Interviewer: A phenylalanine on a helix, next to an exposed strand, marks this site on a bacterial DUF4258 domain-containing protein. The binder is a nanobody, numbered sequentially rather than by an antibody scheme.

The target is: MKIKFSFHAIERIKERGIEKSIIFDAIASPDKMETSSVKSDRFLFKKIYFNLQHKRDHLLIIVCEKEEDVLKVITIIDTSKISKHF

The starting nanobody is: QVQLVESGGGVVQPGRSLRLSCAASGSIDDINLMGWYRQAPGKQRELVASINAIVGGTNYADSVKGRFTISRDNSKNTMYLQMNSLKPEDTAVYYCYALAFIEISPNVYKRTTYWGQGTQVTVSS

The predicted pose of the binder on its target:
Amino acid sequence: MKIKFSFHAIERIKERGIEKSIIFDAIASPDKMETSSVKSDRFLFKKIYFNLQHKRDHLLIIVCEKEEDVLKVITIIDTSKISKHF
Amino acid sequence: QVQLVESGGGVVQPGRSLRLSCAASGSIDDINLMGWYRQAPGKQRELVASINAIVGGTNYADSVKGRFTISRDNSKNTMYLQMNSLKPEDTAVYYCYALAFIEISPNVYKRTTYWGQGTQVTVSS
């Protein structure tokens, strides 16, 4: 399986200073995974991780769409409000 | 290419401990994630524990939380699974695995999985 990052996702990763290995972790071993029933193969991979800059746990949400053998990372969301969005 | 060599399996009584080791060699710089799967007789292979090879974050299956500890010796590219308070339900073949994410073109990564040969853990009175 291939993983492709959209330009928007790359900008969000840089902006938040998130190590790419944490994104790969969230895809490979999510704490929670949600799928959309509305349209397409849209997936949310949710991973709680320790944010070194803020010195606290954050929730990382990877928004993806799957097409054949490609997982397309559309964007990421990084938030300290874990219970609100988990 | 990555080669994974497991050791440390055996037969033990309930409540005892074992420590599994997995040594990685070859093209190890591309490894993102290492860990352990297990397969009991008649069951599907299941994730036991994993560790991020870069930042050190760990994950555990609910059935082993608080009893098993995964760790890594970065200088030797060796991963360990300390298994405490073993139960008969932990009886399985334990497989070391590694995930590599290799950039094959700009912003496109190929996921590659490597498996060890497996080591038997048997917990019985």
């Amino acid at each position: 399986m291939k993983i492709k990052f959209s330009f928007h996702a790359i900008e969000r990763i840089k902006e938040r200073g998130i190590e790419k290995s944490i994104i790969f972790d969230a895809i490979a071993s999510p704490d929670k995974m949600e799928t959309s029933s509305v349209k397409s193969d849209r997936f949310l991979f949710k991973k709680i991780y320790f944010n070194l800059q803020h010195k606290r746990d954050h929730l990382l949400i990877i928004v993806c769409e799957k097409e054949e053998d490609v997982l397309k990372v559309i964007t990421i969301i990084d938030t300290s409000k874990i219970s609100k969005h988990f | 290419q990555v080669q994974l060599v497991e050791s440390g399996g055996g037969v033990v009584q309930p409540g005892r401990s074992l420590r599994l080791s997995c040594a990685a060699s070859g093209s190890i710089d591309d490894i993102n994630l290492m860990g352990w799967y297990r397969q009991a007789p008649g069951k599907q292979r299941e994730l036991v524990a994993s560790i991020n090879a870069i930042v050190g974050g760990t994950n555990y299956a609910d059935s082993v939380k608080g009893r098993f500890t995964i760790s890594r010796d970065n200088s030797k590219n060796t991963m360990y699974l300390q298994m405490n308070s073993l139960k008969p339900e932990d009886t399985a073949v334990y497989y070391c695995y590694a995930l590599a994410f290799i950039e094959i073109s700009p912003n496109v990564y190929k996921r590659t999985t490597y498996w060890g040969q497996g080591t038997q853990v048997t917990v019985s009175s």

How do they meet?

Designer: Every structure and outcome here is computed, not measured. The binder's CDR3 pairs its backbone with target Met1, Ile3 and Phe5, while CDR1 and CDR2 meet the helix around target Ser21. Binder Asn32, Phe101 and Tyr109 surround that helical phenylalanine, Phe24. Each mutant is compared with its parent, the best design so far, and only improvements carry forward.

Interviewer: What happens with I54V and N107G?

Designer: Predicted binding is about the same. In CDR2, valine rests on target Ser21 as isoleucine does. In CDR3, glycine gives up contact with target Ile10 but keeps the backbone hydrogen bond to Phe5, which needs no side chain.

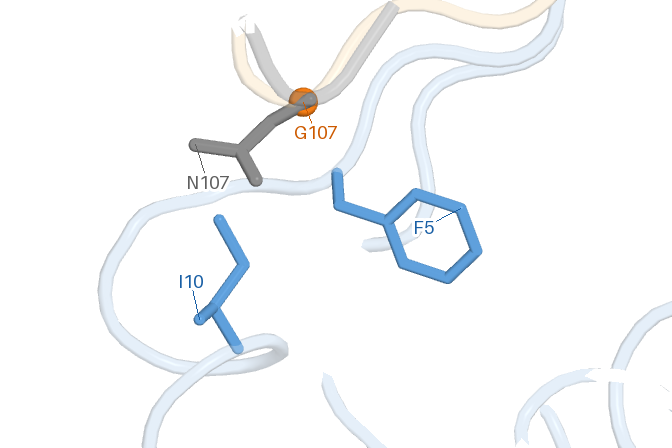
N107G beside target Phe5 and Ile10, with the old side chain gray, the new residue orange and target residues blue. Here and below, any dashes link polar atoms that lie close in one sampled model; some don't hold up in repeat predictions, and the text doesn't count them.

Interviewer: And V108I?

Designer: It leaves predicted binding essentially unchanged. Both branched side chains lie against target Lys4, and the extra carbon finds no new partner.

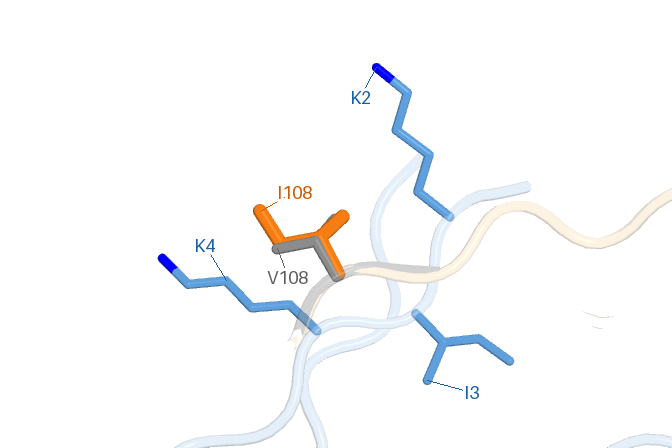
V108I beside target Lys2, Ile3 and Lys4.

Interviewer: What about L33N with K110R?

Designer: Predicted binding is stronger, and this mutant becomes the parent. In CDR1, Leu33 only grazes target Asp25 and Ala28, whereas Asn33 hydrogen-bonds to Asp25. Neighbouring Asn32 gains a bond to target Ser21. In CDR3, Lys110 brushes target Met1, while Arg110 sits near the like charge of target Lys2. An amide suiting the acidic aspartate seems the likelier explanation, but neither replacement is isolated.

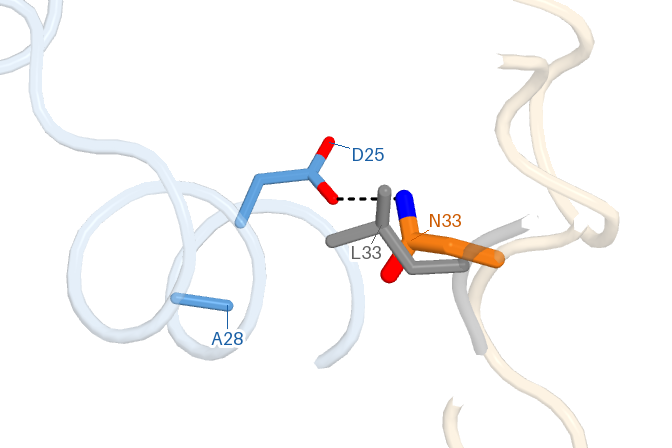
L33N beside target Asp25 and Ala28.

Interviewer: How do F101Y and N107D fare?

Designer: There is no clear change in predicted binding. Tyr101 covers target Ile3 and Phe24 as phenylalanine does. Asp107 keeps asparagine's contacts and adds a salt bridge to target Lys20, whose benefit may be offset by the cost of shedding water.

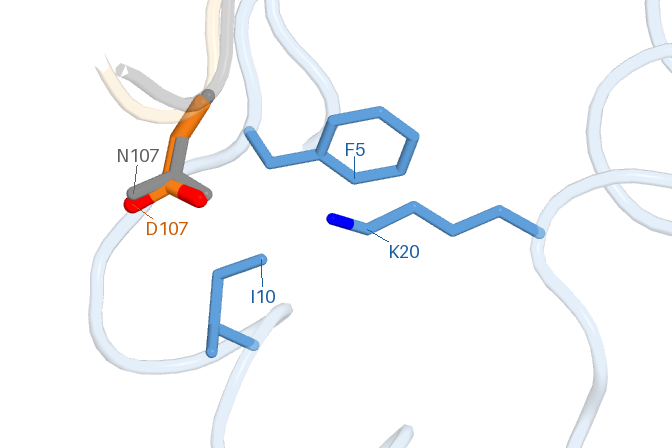
N107D beside target Phe5, Ile10 and Lys20.

Interviewer: What does I104Q do?

Designer: Predicted binding holds steady. Ile104 in CDR3 leans on target Lys2, while glutamine finds no lasting contact. Binder Arg110 also ceases to crowd that lysine, so the two effects might cancel.

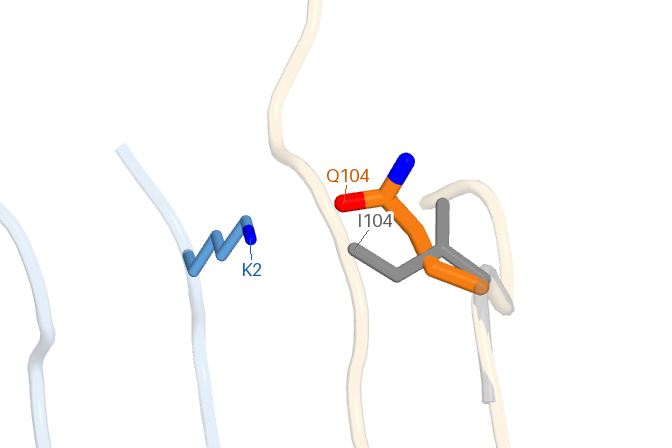
I104Q beside target Lys2.

Interviewer: And I104L with R110E?

Designer: Again, predicted binding is similar. Leucine preserves the contact with target Lys2, and Glu110 exchanges the like-charge pairing for a hydrogen bond to the backbone of target Met1. That looks favourable, so the contacts don't explain the lack of gain.

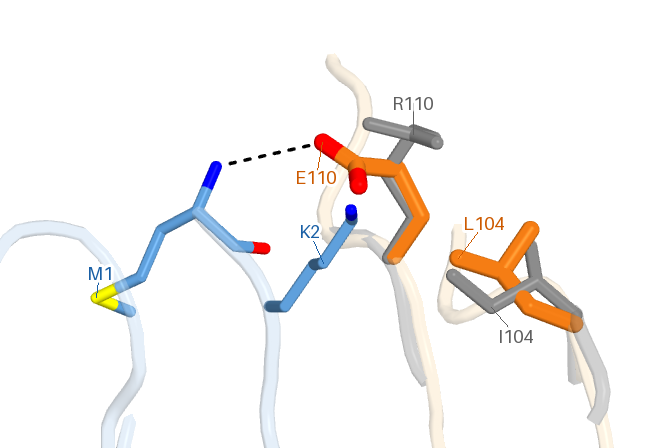
R110E and I104L beside target Met1 and Lys2.

Interviewer: What comes of R111P?

Designer: Stronger predicted binding, making this the new parent. Arg111 has a backbone hydrogen bond with target Met1, whereas proline only skims that residue. Meanwhile, binder Val108 gains contact with target Lys2. Proline may stiffen CDR3 in a suitable shape, though the contacts alone don't establish why it helps.

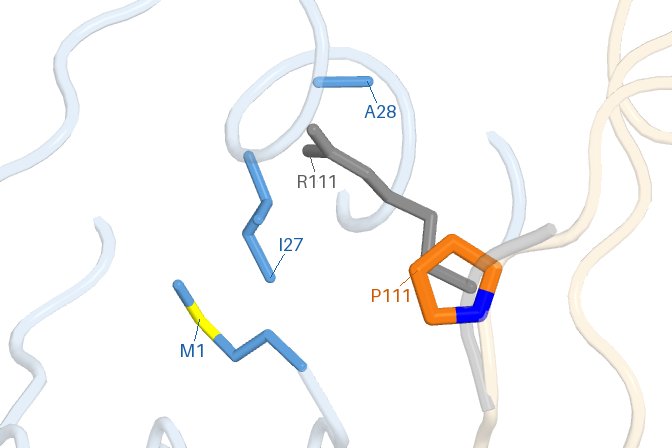
R111P with target Met1, Ile27 and Ala28.

Interviewer: How about N52L and L99Y?

Designer: Predicted binding is far weaker. Asn52 in CDR2 hydrogen-bonds to target Ser21 and Asp25; leucine merely rests against Asp25, and binder Asn32 loses its bond there too. In CDR3, Tyr99 presses on target Ala28, which Leu99 hardly reaches. Lost polar bonds, added bulk or both could be responsible.

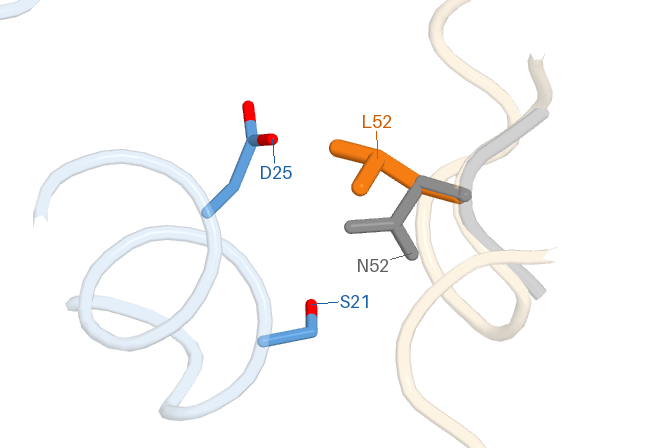
N52L beside target Ser21 and Asp25.

Interviewer: What about N32Q with N52T?

Designer: This pair weakens predicted binding. Gln32 retains the packing and the bond to target Ser21's backbone, but loses asparagine's other bonds to Ser21 and Asp25. Thr52 loses both of its predecessor's bonds, and binder Asn33 loses its own to Asp25. Side-chain reach and shape seem to matter here, beyond polarity.

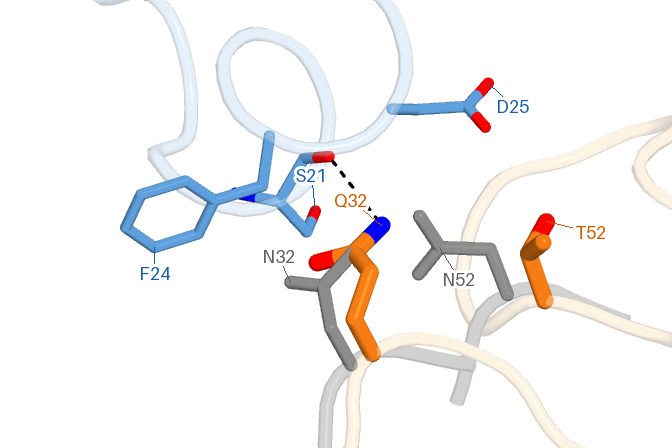
N32Q and N52T beside target Ser21, Phe24 and Asp25.

Interviewer: And N107V with Y109V?

Designer: Binding is predicted to be much weaker. Both backbone bonds survive, but Val107 loses target Ile10. Tyr109 lies against target Phe5, Lys20 and Phe24 and hydrogen-bonds to Lys20; of these, valine reaches only Phe24. Binder Asn32 also loses much of its hold on the helix. New contacts, including a salt bridge from binder Glu103 to Lys20, apparently cannot compensate.

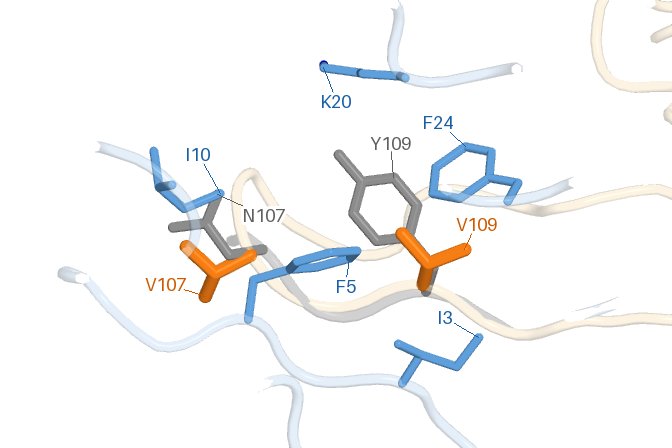
Y109V and N107V with target Ile3, Phe5, Ile10, Lys20 and Phe24.

Interviewer: What do F101L and Y109M give?

Designer: Far weaker predicted binding. The parent's two rings both touch target Phe24, whereas this mutant cannot be placed reliably. There are no new contacts to interpret, and neither replacement can be singled out.

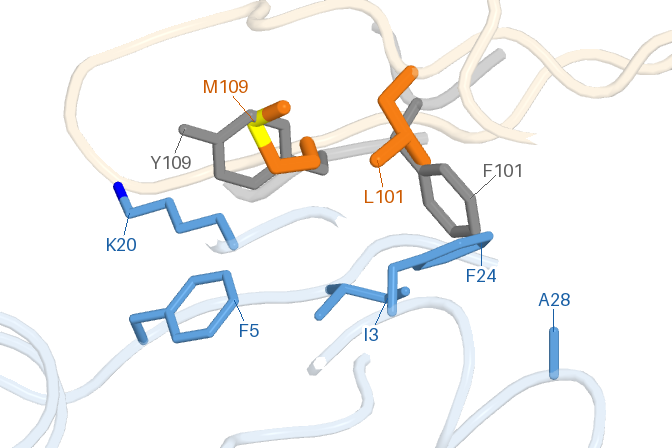
Y109M and F101L with target Ile3, Phe5, Lys20, Phe24 and Ala28.

Interviewer: How does N32H with F101M compare?

Designer: Predicted binding is weaker. His32 still bonds to target Asp25 and the Ser21 backbone, but loses the other Ser21 bond. Met101 keeps target Phe24 and loses Ile3, and binder Val108 comes away from target Lys2. Which change matters is unresolved.

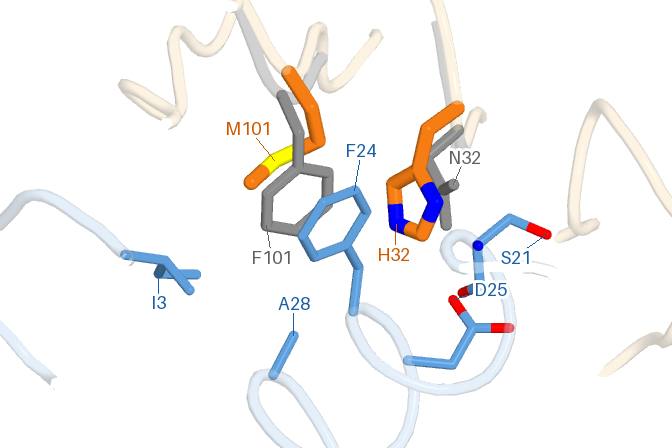
N32H and F101M with target Ile3, Ser21, Phe24, Asp25 and Ala28.

Interviewer: And V108P?

Designer: It makes predicted binding far weaker. Valine lies against target Lys2 and Lys4, while the proline mutant has no dependable bound arrangement. This position sits between residues that pair with the target's strand, so proline's constrained backbone probably disrupts that pairing, which isoleucine can accommodate.

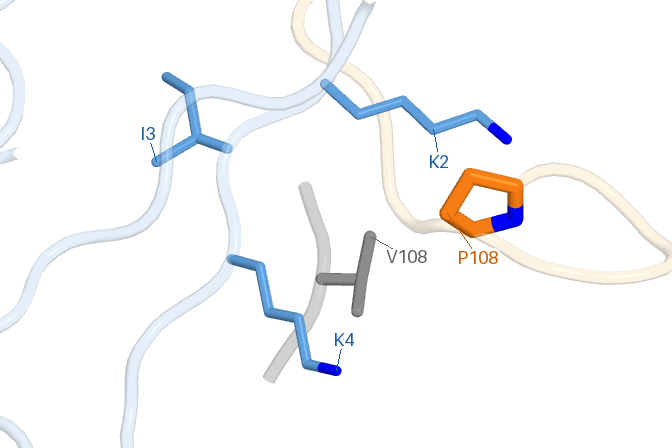
V108P laid onto the parent's pose, beside target Lys2, Ile3 and Lys4.

Interviewer: What happens with Y109I?

Designer: Predicted binding is weaker. Isoleucine keeps the backbone bond to target Ile3 and touches Phe5 and Phe24, but loses both the packing and the hydrogen bond with Lys20. This single replacement suggests that tyrosine's long ring and hydroxyl supply something a smaller hydrophobic group cannot.

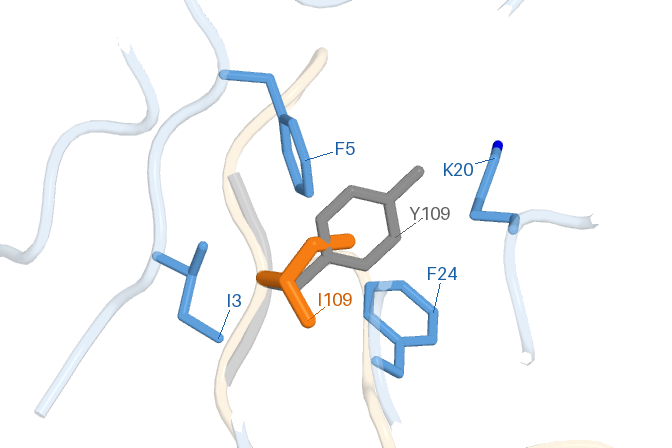
Y109I beside target Ile3, Phe5, Lys20 and Phe24.

Interviewer: What about N32Y?

Designer: Much weaker binding is predicted. Asparagine nestles against target Ser21 and Phe24, bonding to Ser21 and Asp25. Tyrosine instead lies on Asp25 and Ala28 without those bonds, and binder Asn33 and Val55 lose contacts too. The ring is probably too large for asparagine's niche.

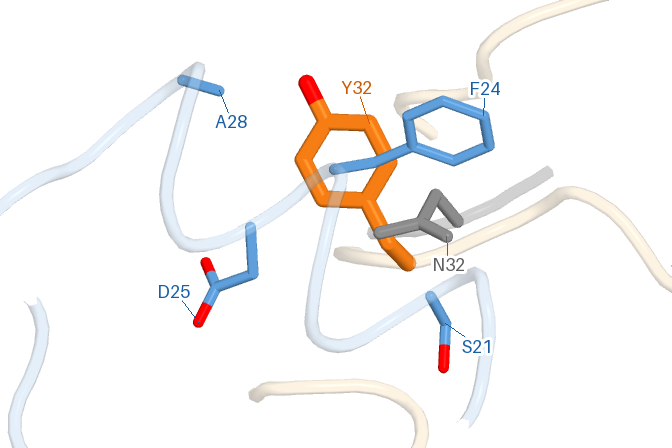
N32Y beside target Ser21, Phe24, Asp25 and Ala28.

Interviewer: And I54V with F101V?

Designer: Predicted binding is stronger, so both are kept. Val54 still touches target Ser21, and Val101 keeps target Phe24 while giving up Ile3. Binder Leu99 now reaches Phe24, Asn33 settles against target Asp25, and framework Tyr37 hydrogen-bonds to target Ser29, although Asn32 and Asn52 lose their Asp25 bonds. Compact valine at 101 may let the helix settle differently, but the replacements aren't separated, and the mutants with leucine or methionine there fare worse.

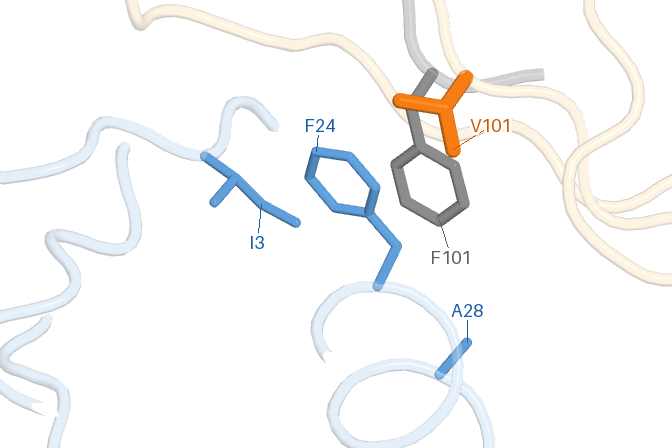
F101V beside target Ile3, Phe24 and Ala28.

Interviewer: Which design is best overall?

Designer: That one, carrying L33N, I54V, F101V, K110R and R111P. Its predicted binding is far stronger than the starting design's, and its interface is confidently modelled.

Its sequence is: QVQLVESGGGVVQPGRSLRLSCAASGSIDDINNMGWYRQAPGKQRELVASINAVVGGTNYADSVKGRFTISRDNSKNTMYLQMNSLKPEDTAVYYCYALAVIEISPNVYRPTTYWGQGTQVTVSS

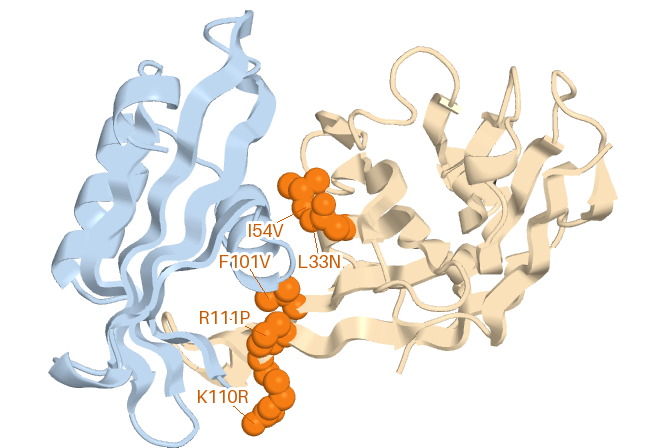
The final complex, with the target pale blue, the binder pale orange and side chains that differ from the start as orange spheres.

Interviewer: So what does this target want from a binder?

Designer: The predictions favour a CDR3 that pairs with the target's strand through the backbones of binder positions 107 and 109. They favour valine or isoleucine at 108, proline at 111, and tyrosine at 109 to span target Phe5, Lys20 and Phe24.

Along the helix, they favour small amides at binder positions 32, 33 and 52, facing target Ser21 and Asp25, with hydrophobic Leu99 and Val101 against Phe24. Much of that evidence comes from paired replacements, and the Asp25 hydrogen bonds appear dispensable. Binder positions 104, 107 and 110 tolerate some variety, and better charge matching there brings no evident predicted gain.

The predictions argue against proline at 108, larger residues at 32 and smaller nonaromatic residues at 109, and against combining leucine at 52 with tyrosine at 99.